# Nanobody variants against a Flavobacterium DUF4296 protein

The target is a DUF4296 domain-containing protein from Flavobacterium.

Target sequence: MKKFIAIGLLLLFVSCRQGNAVEKPGKLIEREKMADILYDLSLLQAIRSQSPNTLRDENVDPQQYIYKKYAIDSITLAQNHKYYASKLEEYAKIQEEVKARVQARIKENEPKKDIKK

Starting nanobody, numbered sequentially along the chain: QVQLVESGGGLVQTGDSLRLSCAASGRILLISFLGWFRQAPGKERELVAAIRLGGGKTYYADFAKGRFTISRDNAKNMLYLRMSSLKPEDTAVYYCAAITRRPLDNWAEGVAYWGQGTQVTVSS

Here is the predicted structure of the unmutated complex.
């Protein structure tokens, strides 16, 4: 009785804390590829916030661009994102990698020919 | 929309080193990789090396590992290929490329923009 109650409470707490019971997606995306997808999504979001006309000039739908590039649909991406997010320590590392990579890419992409100072 | 200008090719001797340069400009924000390809007479273009934009992860063809180094200068927006221990079989036209996606089995299919190419000739 107490043993089953404690196990049940633990499962509920982990589920409330984003996914002890999160199933593997039917189409699992590898960690490196998932990080690449999250990077591209974050980069496109930064472009939309800071330079909205850039995507308009390209006539690019950011969501369709990502889905085509990686041959995924929105359901597959959402399932994989939920799965990886349930792995709190691993997900935090992926997020740090993505943040650092976005920051590096934005800095690298300065269109200026000269760097003052 | 993306301009790629190579330089640094030429005639060298077996065992020499050579550094190729590529100035990449324009709208490269959505480009995923910059890379070098080569094409010897009668052969298809083949990947030599690629560098992933944002963090700089590198990829090399087997023949290039240990002899060639791809790098990028962020401040100058330059892509480099340092080639060392050159052999006559490295003789080819070398192309700078901007790659929007990598298909599983053929890097060239993901190329959106090619440079004009620079000739490298390695004499015996």
């Amino acid at each position: 009785m107490k043993k089953f109650i404690a196990i049940g409470l633990l499962l509920l707490f982990v589920s409330c804390r984003q996914g002890n019971a999160v199933e593997k997606p039917g189409k699992l995306i590898e960690r490196e590829k998932m990080a690449d997808i999250l990077y591209d999504l974050s980069l496109l979001q930064a472009i939309r916030s800071q330079s909205p006309n850039t995507l308009r000039d390209e006539n690019v739908d950011p969501q369709q661009y990502i889905y085509k590039k990686y041959a995924i649909d929105s359901i597959t991406l959402a399932q994989n994102h939920k799965y990886y997010a349930s792995k709190l320590e691993e997900y935090a590392k992926i997020q740090e990698e993505v943040k650092a990579r976005v920051q590096a890419r934005i800095k690298e992409n300065e269109p200026k020919k000269d760097i003052k100072k | 929309q993306v301009q790629l200008v190579e330089s640094g090719g030429g005639l060298v001797q077996t065992g020499d080193s050579l550094r190729l340069s590529c100035a990449a400009s324009g709208r490269i924000l959505l480009i995923s990789f910059l890379g070098w390809f080569r094409q010897a007479p009668g052969k298809e273009r083949e990947l030599v090396a690629a560098i992933r934009l944002g963090g700089g992860k590198t990829y090399y063809a087997d023949f290039a590992k240990g002899r060639f180094t791809i790098s990028r200068d962020n401040a100058k927006n330059m892509l480099y290929l340092r080639m060392s221990s050159l052999k006559p079989e490295d003789t080819a036209v070398y192309y700078c490329a901007a790659i929007t996606r990598r298909p599983l089995d053929n890097w060239a299919e993901g190329v959106a923009y090619w440079g004009q190419g620079t000739q490298v000739t390695v004499s015996s």

All structures and outcomes here are computed by a model, and none has been measured experimentally.

(1) The first edit is Leu29Pro, in the binder's CDR1, where leucine packs against target Ile47, Arg105 and Asn109. The calculation strongly disfavors this mutant and finds no reliable pose for it. Proline offers less nonpolar reach and restricts the backbone, either of which could unseat the loop. The starting design is retained.

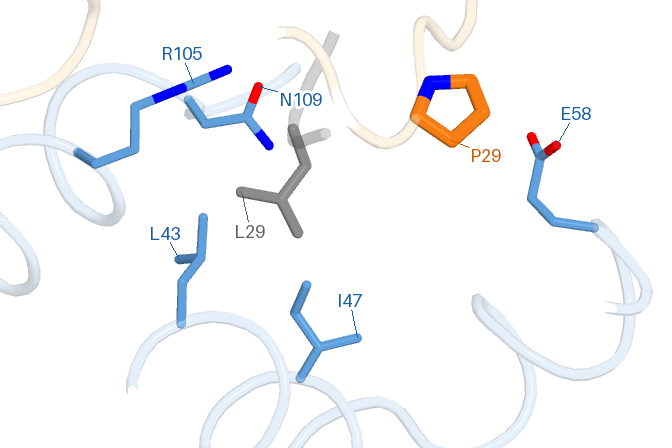
Leu29Pro near target Ile47, Arg105 and Asn109, with the old side chain in gray, the new one in orange and target residues in blue. Dashes in these pictures mark polar contacts in a single prediction; only those that persist from model to model count as bonds in the text.

(2) Leu104Lys changes a CDR3 residue that has no consistent contact with the target. The result is a predicted gain, and this mutant becomes the best design so far. The lysine only grazes target Glu30, while binder Leu29 loses its contact with Asn109. A positive charge near the glutamate may help, but so faint a contact does not fully explain the gain.

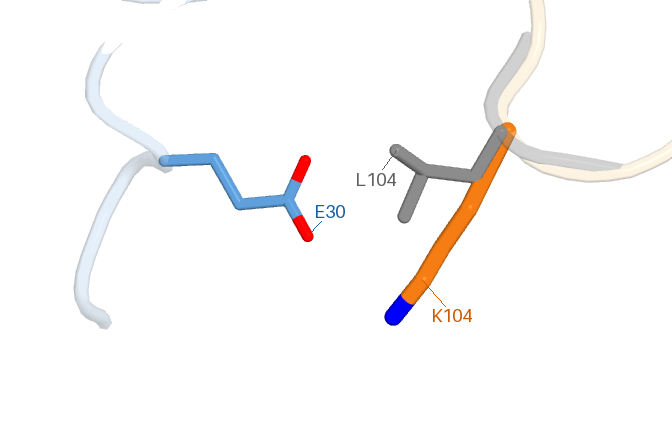
Leu104Lys with target Glu30.

(3) Arg27Phe replaces a CDR1 arginine that lies against target Glu58 and forms a salt bridge with it. The modelled interaction is essentially unchanged, and the edit is not adopted. Phenylalanine rests on target Thr54 and Glu58, so the added packing may roughly offset the lost charge pair.

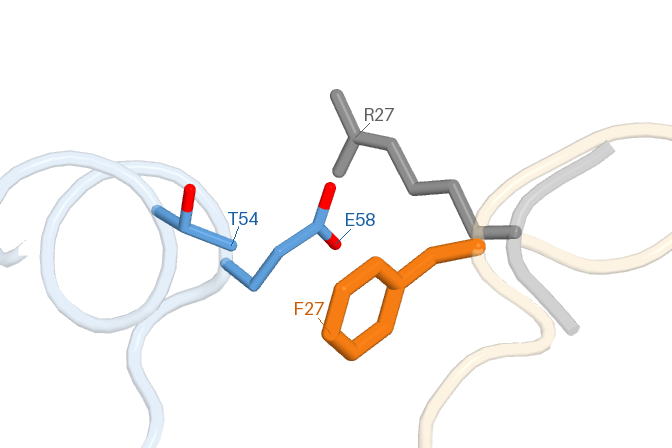
Arg27Phe with target Thr54 and Glu58.

(4) Gly54Ser falls in CDR2, where the glycine backbone hydrogen-bonds to target Glu108. By the model, this mutant is much less likely to bind than the best design so far, and its placement is uncertain. The loop may sit too close to the target helix to admit a side chain, or may need a backbone shape that glycine adopts most easily.

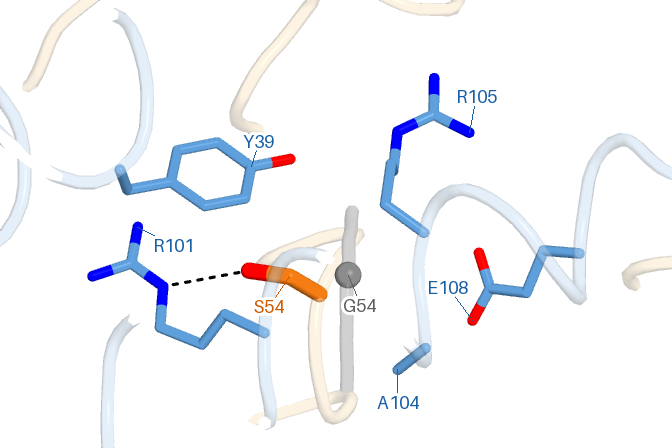
Gly54Ser near target Tyr39, Arg101, Ala104, Arg105 and Glu108.

(5) Gly54Gln puts a longer polar side chain on the same backbone, which is hydrogen-bonded to target Glu108. A large predicted loss follows, again without a dependable pose. Glutamine's reach and hydrogen-bonding groups apparently cannot make up for removing glycine. Neither edit at this position is kept.

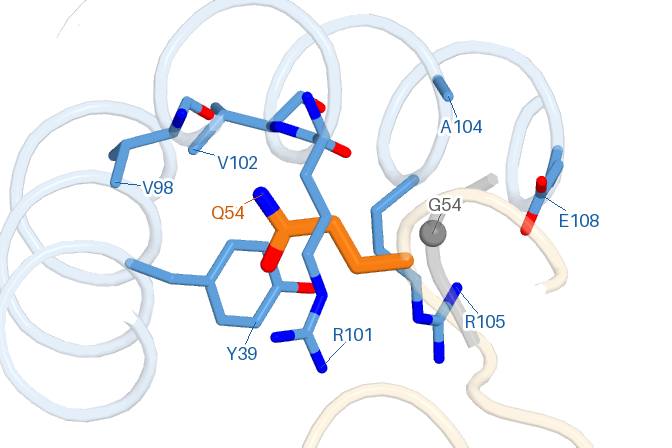
Gly54Gln near target Tyr39, Arg101, Ala104, Arg105 and Glu108.

(6) Arg27Tyr exchanges the arginine that pairs with target Glu58 for an aromatic ring bearing a hydroxyl. The mutant is expected to be a weaker binder and is set aside. The model cannot place it with confidence, so no contacts explain why tyrosine fares worse than phenylalanine. The hydroxyl, their only difference, may be poorly accommodated.

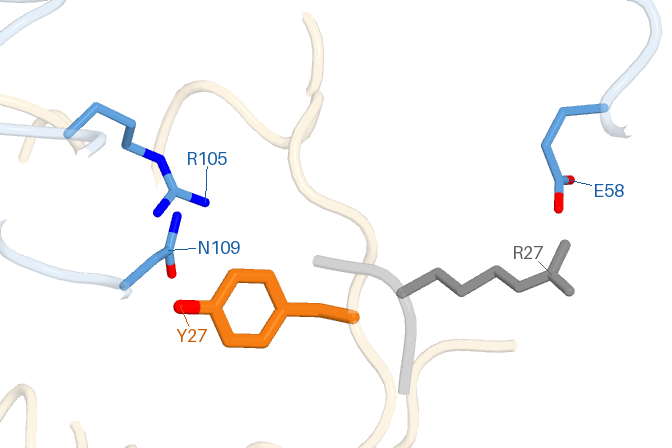
Arg27Tyr near target Glu58, Arg105 and Asn109.

(7) Arg27Phe + Thr100Ser + Arg102Lys + Ala108Glu combines one CDR1 edit with three in CDR3. Beforehand, Arg27 pairs with target Glu58, the Thr100 backbone hydrogen-bonds to target Lys69, Arg102 forms a salt bridge with target Glu32, and binder Ala108 has no stable contact. The calculation favors the combination, and all four edits enter the best design so far. Phe27 lies against Thr54 and Glu58, Ser100 and Lys102 preserve their predecessors' interactions, and the binder's new Glu108 has no regular partner. In CDR1, Leu29 regains target Asn109 and Leu30 reaches target Val60. Better seating of that loop may underlie the gain, but no single edit can be credited, and Arg27Phe alone was neutral.

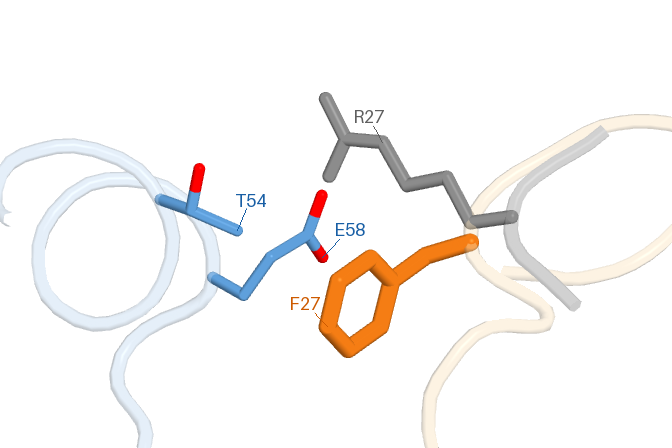
Arg27Phe, one of the four edits, with target Thr54 and Glu58.

(8) Leu29Gln introduces an amide where the binder's leucine now contacts target Ile47 and Asn109. The modelled interaction gets weaker, so leucine stays. Gln29 and binder Ile31 each make a backbone hydrogen bond to target Arg105, and framework Arg72 is no longer close to that like charge, but the packing on Ile47 and Asn109 is gone. Together with the proline result, this suggests that leucine's nonpolar fit is worth more than the added polar contacts.

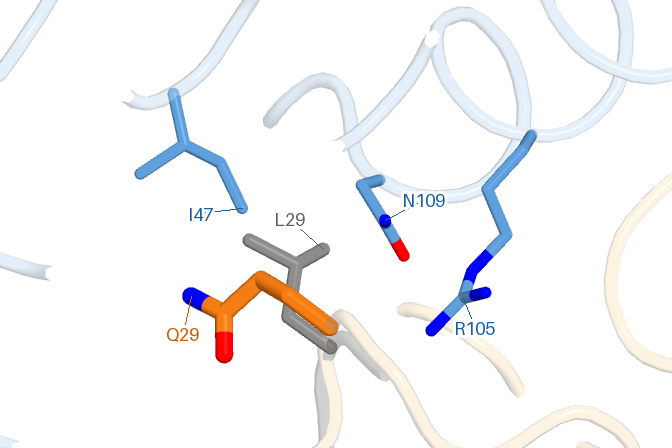
Leu29Gln with target Ile47, Arg105 and Asn109.

(9) Gly55Ile alters a second CDR2 glycine whose backbone hydrogen-bonds to target Glu108. This mutant is strongly disfavored by the calculation and is dropped. Isoleucine makes no lasting contact, binder Arg52 no longer packs against target Arg101, and binder Leu53 loses its backbone hydrogen bond to that residue. The binder's own Arg101, in CDR3, also leaves target Tyr70. Although binder Leu29 picks up target Leu43 and Arg105, the branched side chain seems to displace CDR2 and disturb the wider interface.

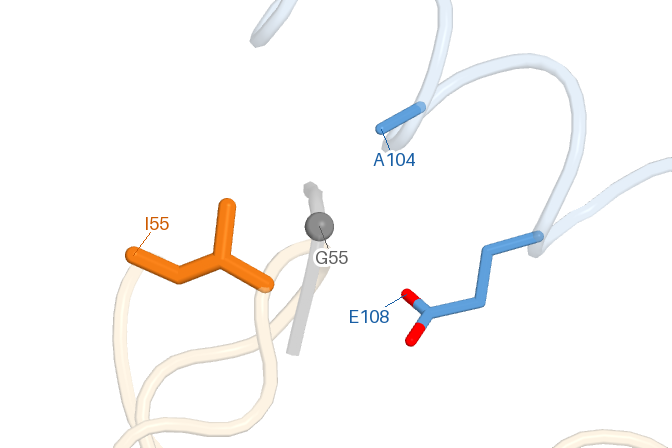
Gly55Ile near target Ala104 and Glu108.

(10) Phe27Arg + Leu30Ile + Gly54Ser + Ser100Leu involves all three CDRs. Phe27 rests on target Thr54 and Glu58, and Leu30 on target Leu44, Val60 and Tyr65, while the backbones of Gly54 and Ser100 bond to target Glu108 and Lys69, respectively. The mutant is expected to be a far weaker binder, has no trustworthy pose and is not kept. Gly54Ser caused a large predicted loss by itself and could account for this one, so little can be inferred about the other edits.

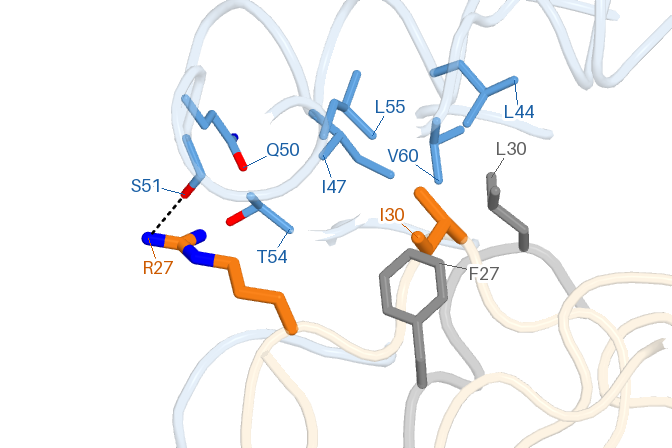
Leu30Ile and Phe27Arg near target Leu44, Ile47, Thr54 and Val60.

(11) The next mutant is Ile28Val + Leu29Phe + Arg52Tyr + Lys104Arg. The Ile28 backbone bonds to target Arg105, Leu29 contacts target Ile47 and Asn109, Arg52 lies against target Arg101 despite their shared charge, and Lys104 brushes target Glu30. The predicted loss is large, no convincing complex emerges, and the edits are discarded. Phenylalanine may fit the Leu29 site poorly, but the four effects cannot be separated.

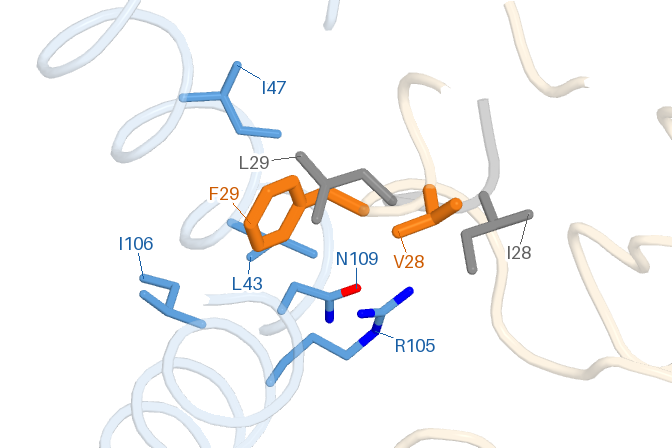
Leu29Phe and Ile28Val near target Leu43, Ile47, Arg105 and Asn109.

(12) Leu53Val shortens a CDR2 residue that packs against target Arg105 and hydrogen-bonds through its backbone to target Arg101. Binding becomes much less likely, by the model, and the pose is unresolved. Valine branches closer to the backbone, so it may both fall short of the nonpolar stem of Arg105 and strain the loop. Leucine is retained.

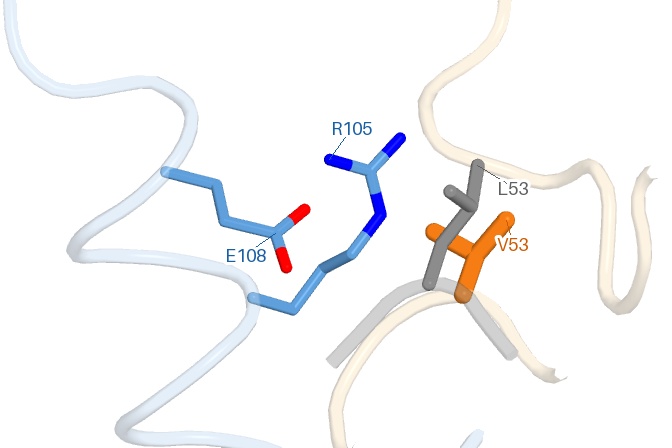
Leu53Val near target Arg105 and Glu108.

(13) Phe27Arg + Ser100Tyr + Lys102Tyr + Lys104Ser replaces residues that contact target Thr54 and Glu58, Lys69, Glu32 and, marginally, Glu30, in that order. The modelled interaction gets much weaker, with no well-defined pose, and the best design so far stands. Removing two positive charges near target glutamates and adding two bulky rings to CDR3 are plausible causes, though neither is tested alone.

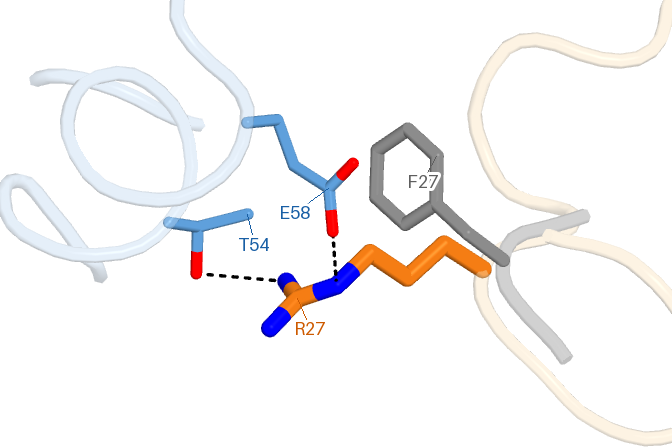
Phe27Arg, one of the four edits, near target Thr54 and Glu58.

(14) Ser100Asp changes the CDR3 residue whose backbone hydrogen-bonds to target Lys69. The mutant is expected to be a stronger binder and becomes the best design so far. Aspartate keeps the hydrogen bond and also packs against Lys69, while binder Leu30 gains target Leu43. A negative charge probably suits the neighboring lysine, although the model shows no salt bridge between them.

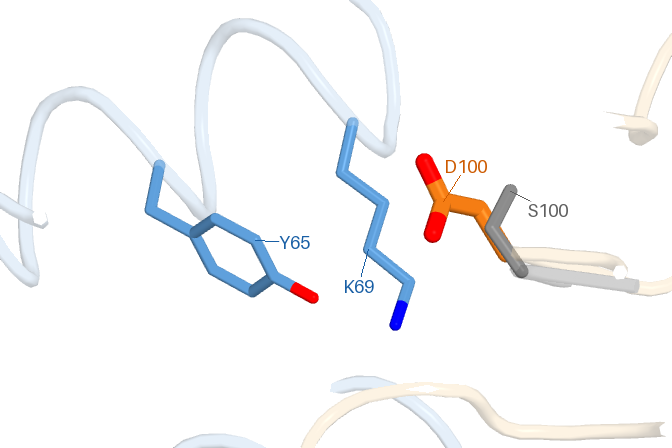
Ser100Asp with target Tyr65 and Lys69.

(15) Gly54Ala adds only a methyl group to the CDR2 residue whose backbone bonds to target Glu108. The outcome is a large predicted loss with no credible pose, and glycine stays. Because alanine, serine and glutamine all fare badly, the likely problem is having any side chain here, whether through crowding or backbone geometry.

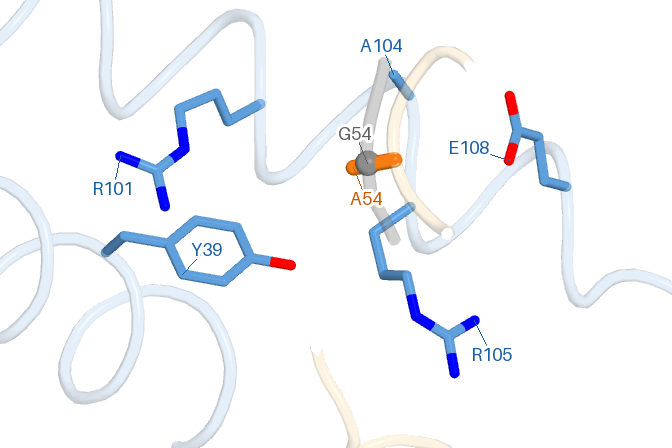
Gly54Ala near target Tyr39, Arg101, Ala104, Arg105 and Glu108.

The best design overall is mutant 14, which differs from the start by Arg27Phe + Thr100Asp + Arg102Lys + Leu104Lys + Ala108Glu. The calculation favors it over the starting design by a wide margin and models its interface with confidence.

Final sequence: QVQLVESGGGLVQTGDSLRLSCAASGFILLISFLGWFRQAPGKERELVAAIRLGGGKTYYADFAKGRFTISRDNAKNMLYLRMSSLKPEDTAVYYCAAIDRKPKDNWEEGVAYWGQGTQVTVSS

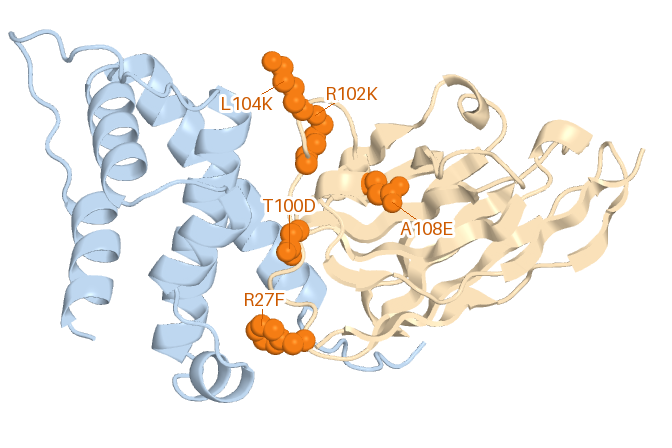
The whole final complex, with the target in pale blue, the binder in pale orange and side chains that differ from the start as orange spheres.

Against this largely helical site, the predictions favor nonpolar packing from CDR1, with binder Leu29 on target Ile47 and Asn109, and binder Leu30 among target Leu43, Leu44, Ile47, Val60 and Tyr65. Position 27 accepts arginine or phenylalanine beside target Glu58. In CDR2, they favor Leu53 against target Arg105 and glycines at 54 and 55, whose backbones bond to target Glu108. Binder Arg72 and Asn74 also meet that glutamate, and binder Ser32 and Arg101 engage target Lys69, but none of these four is varied.

In CDR3, the predictions favor aspartate over serine at 100, next to target Lys69, and lysine over leucine at 104. The edits they weigh against are any side chain at 54, a bulky branched one at 55, valine at 53, proline or glutamine at 29, and tyrosine at 27.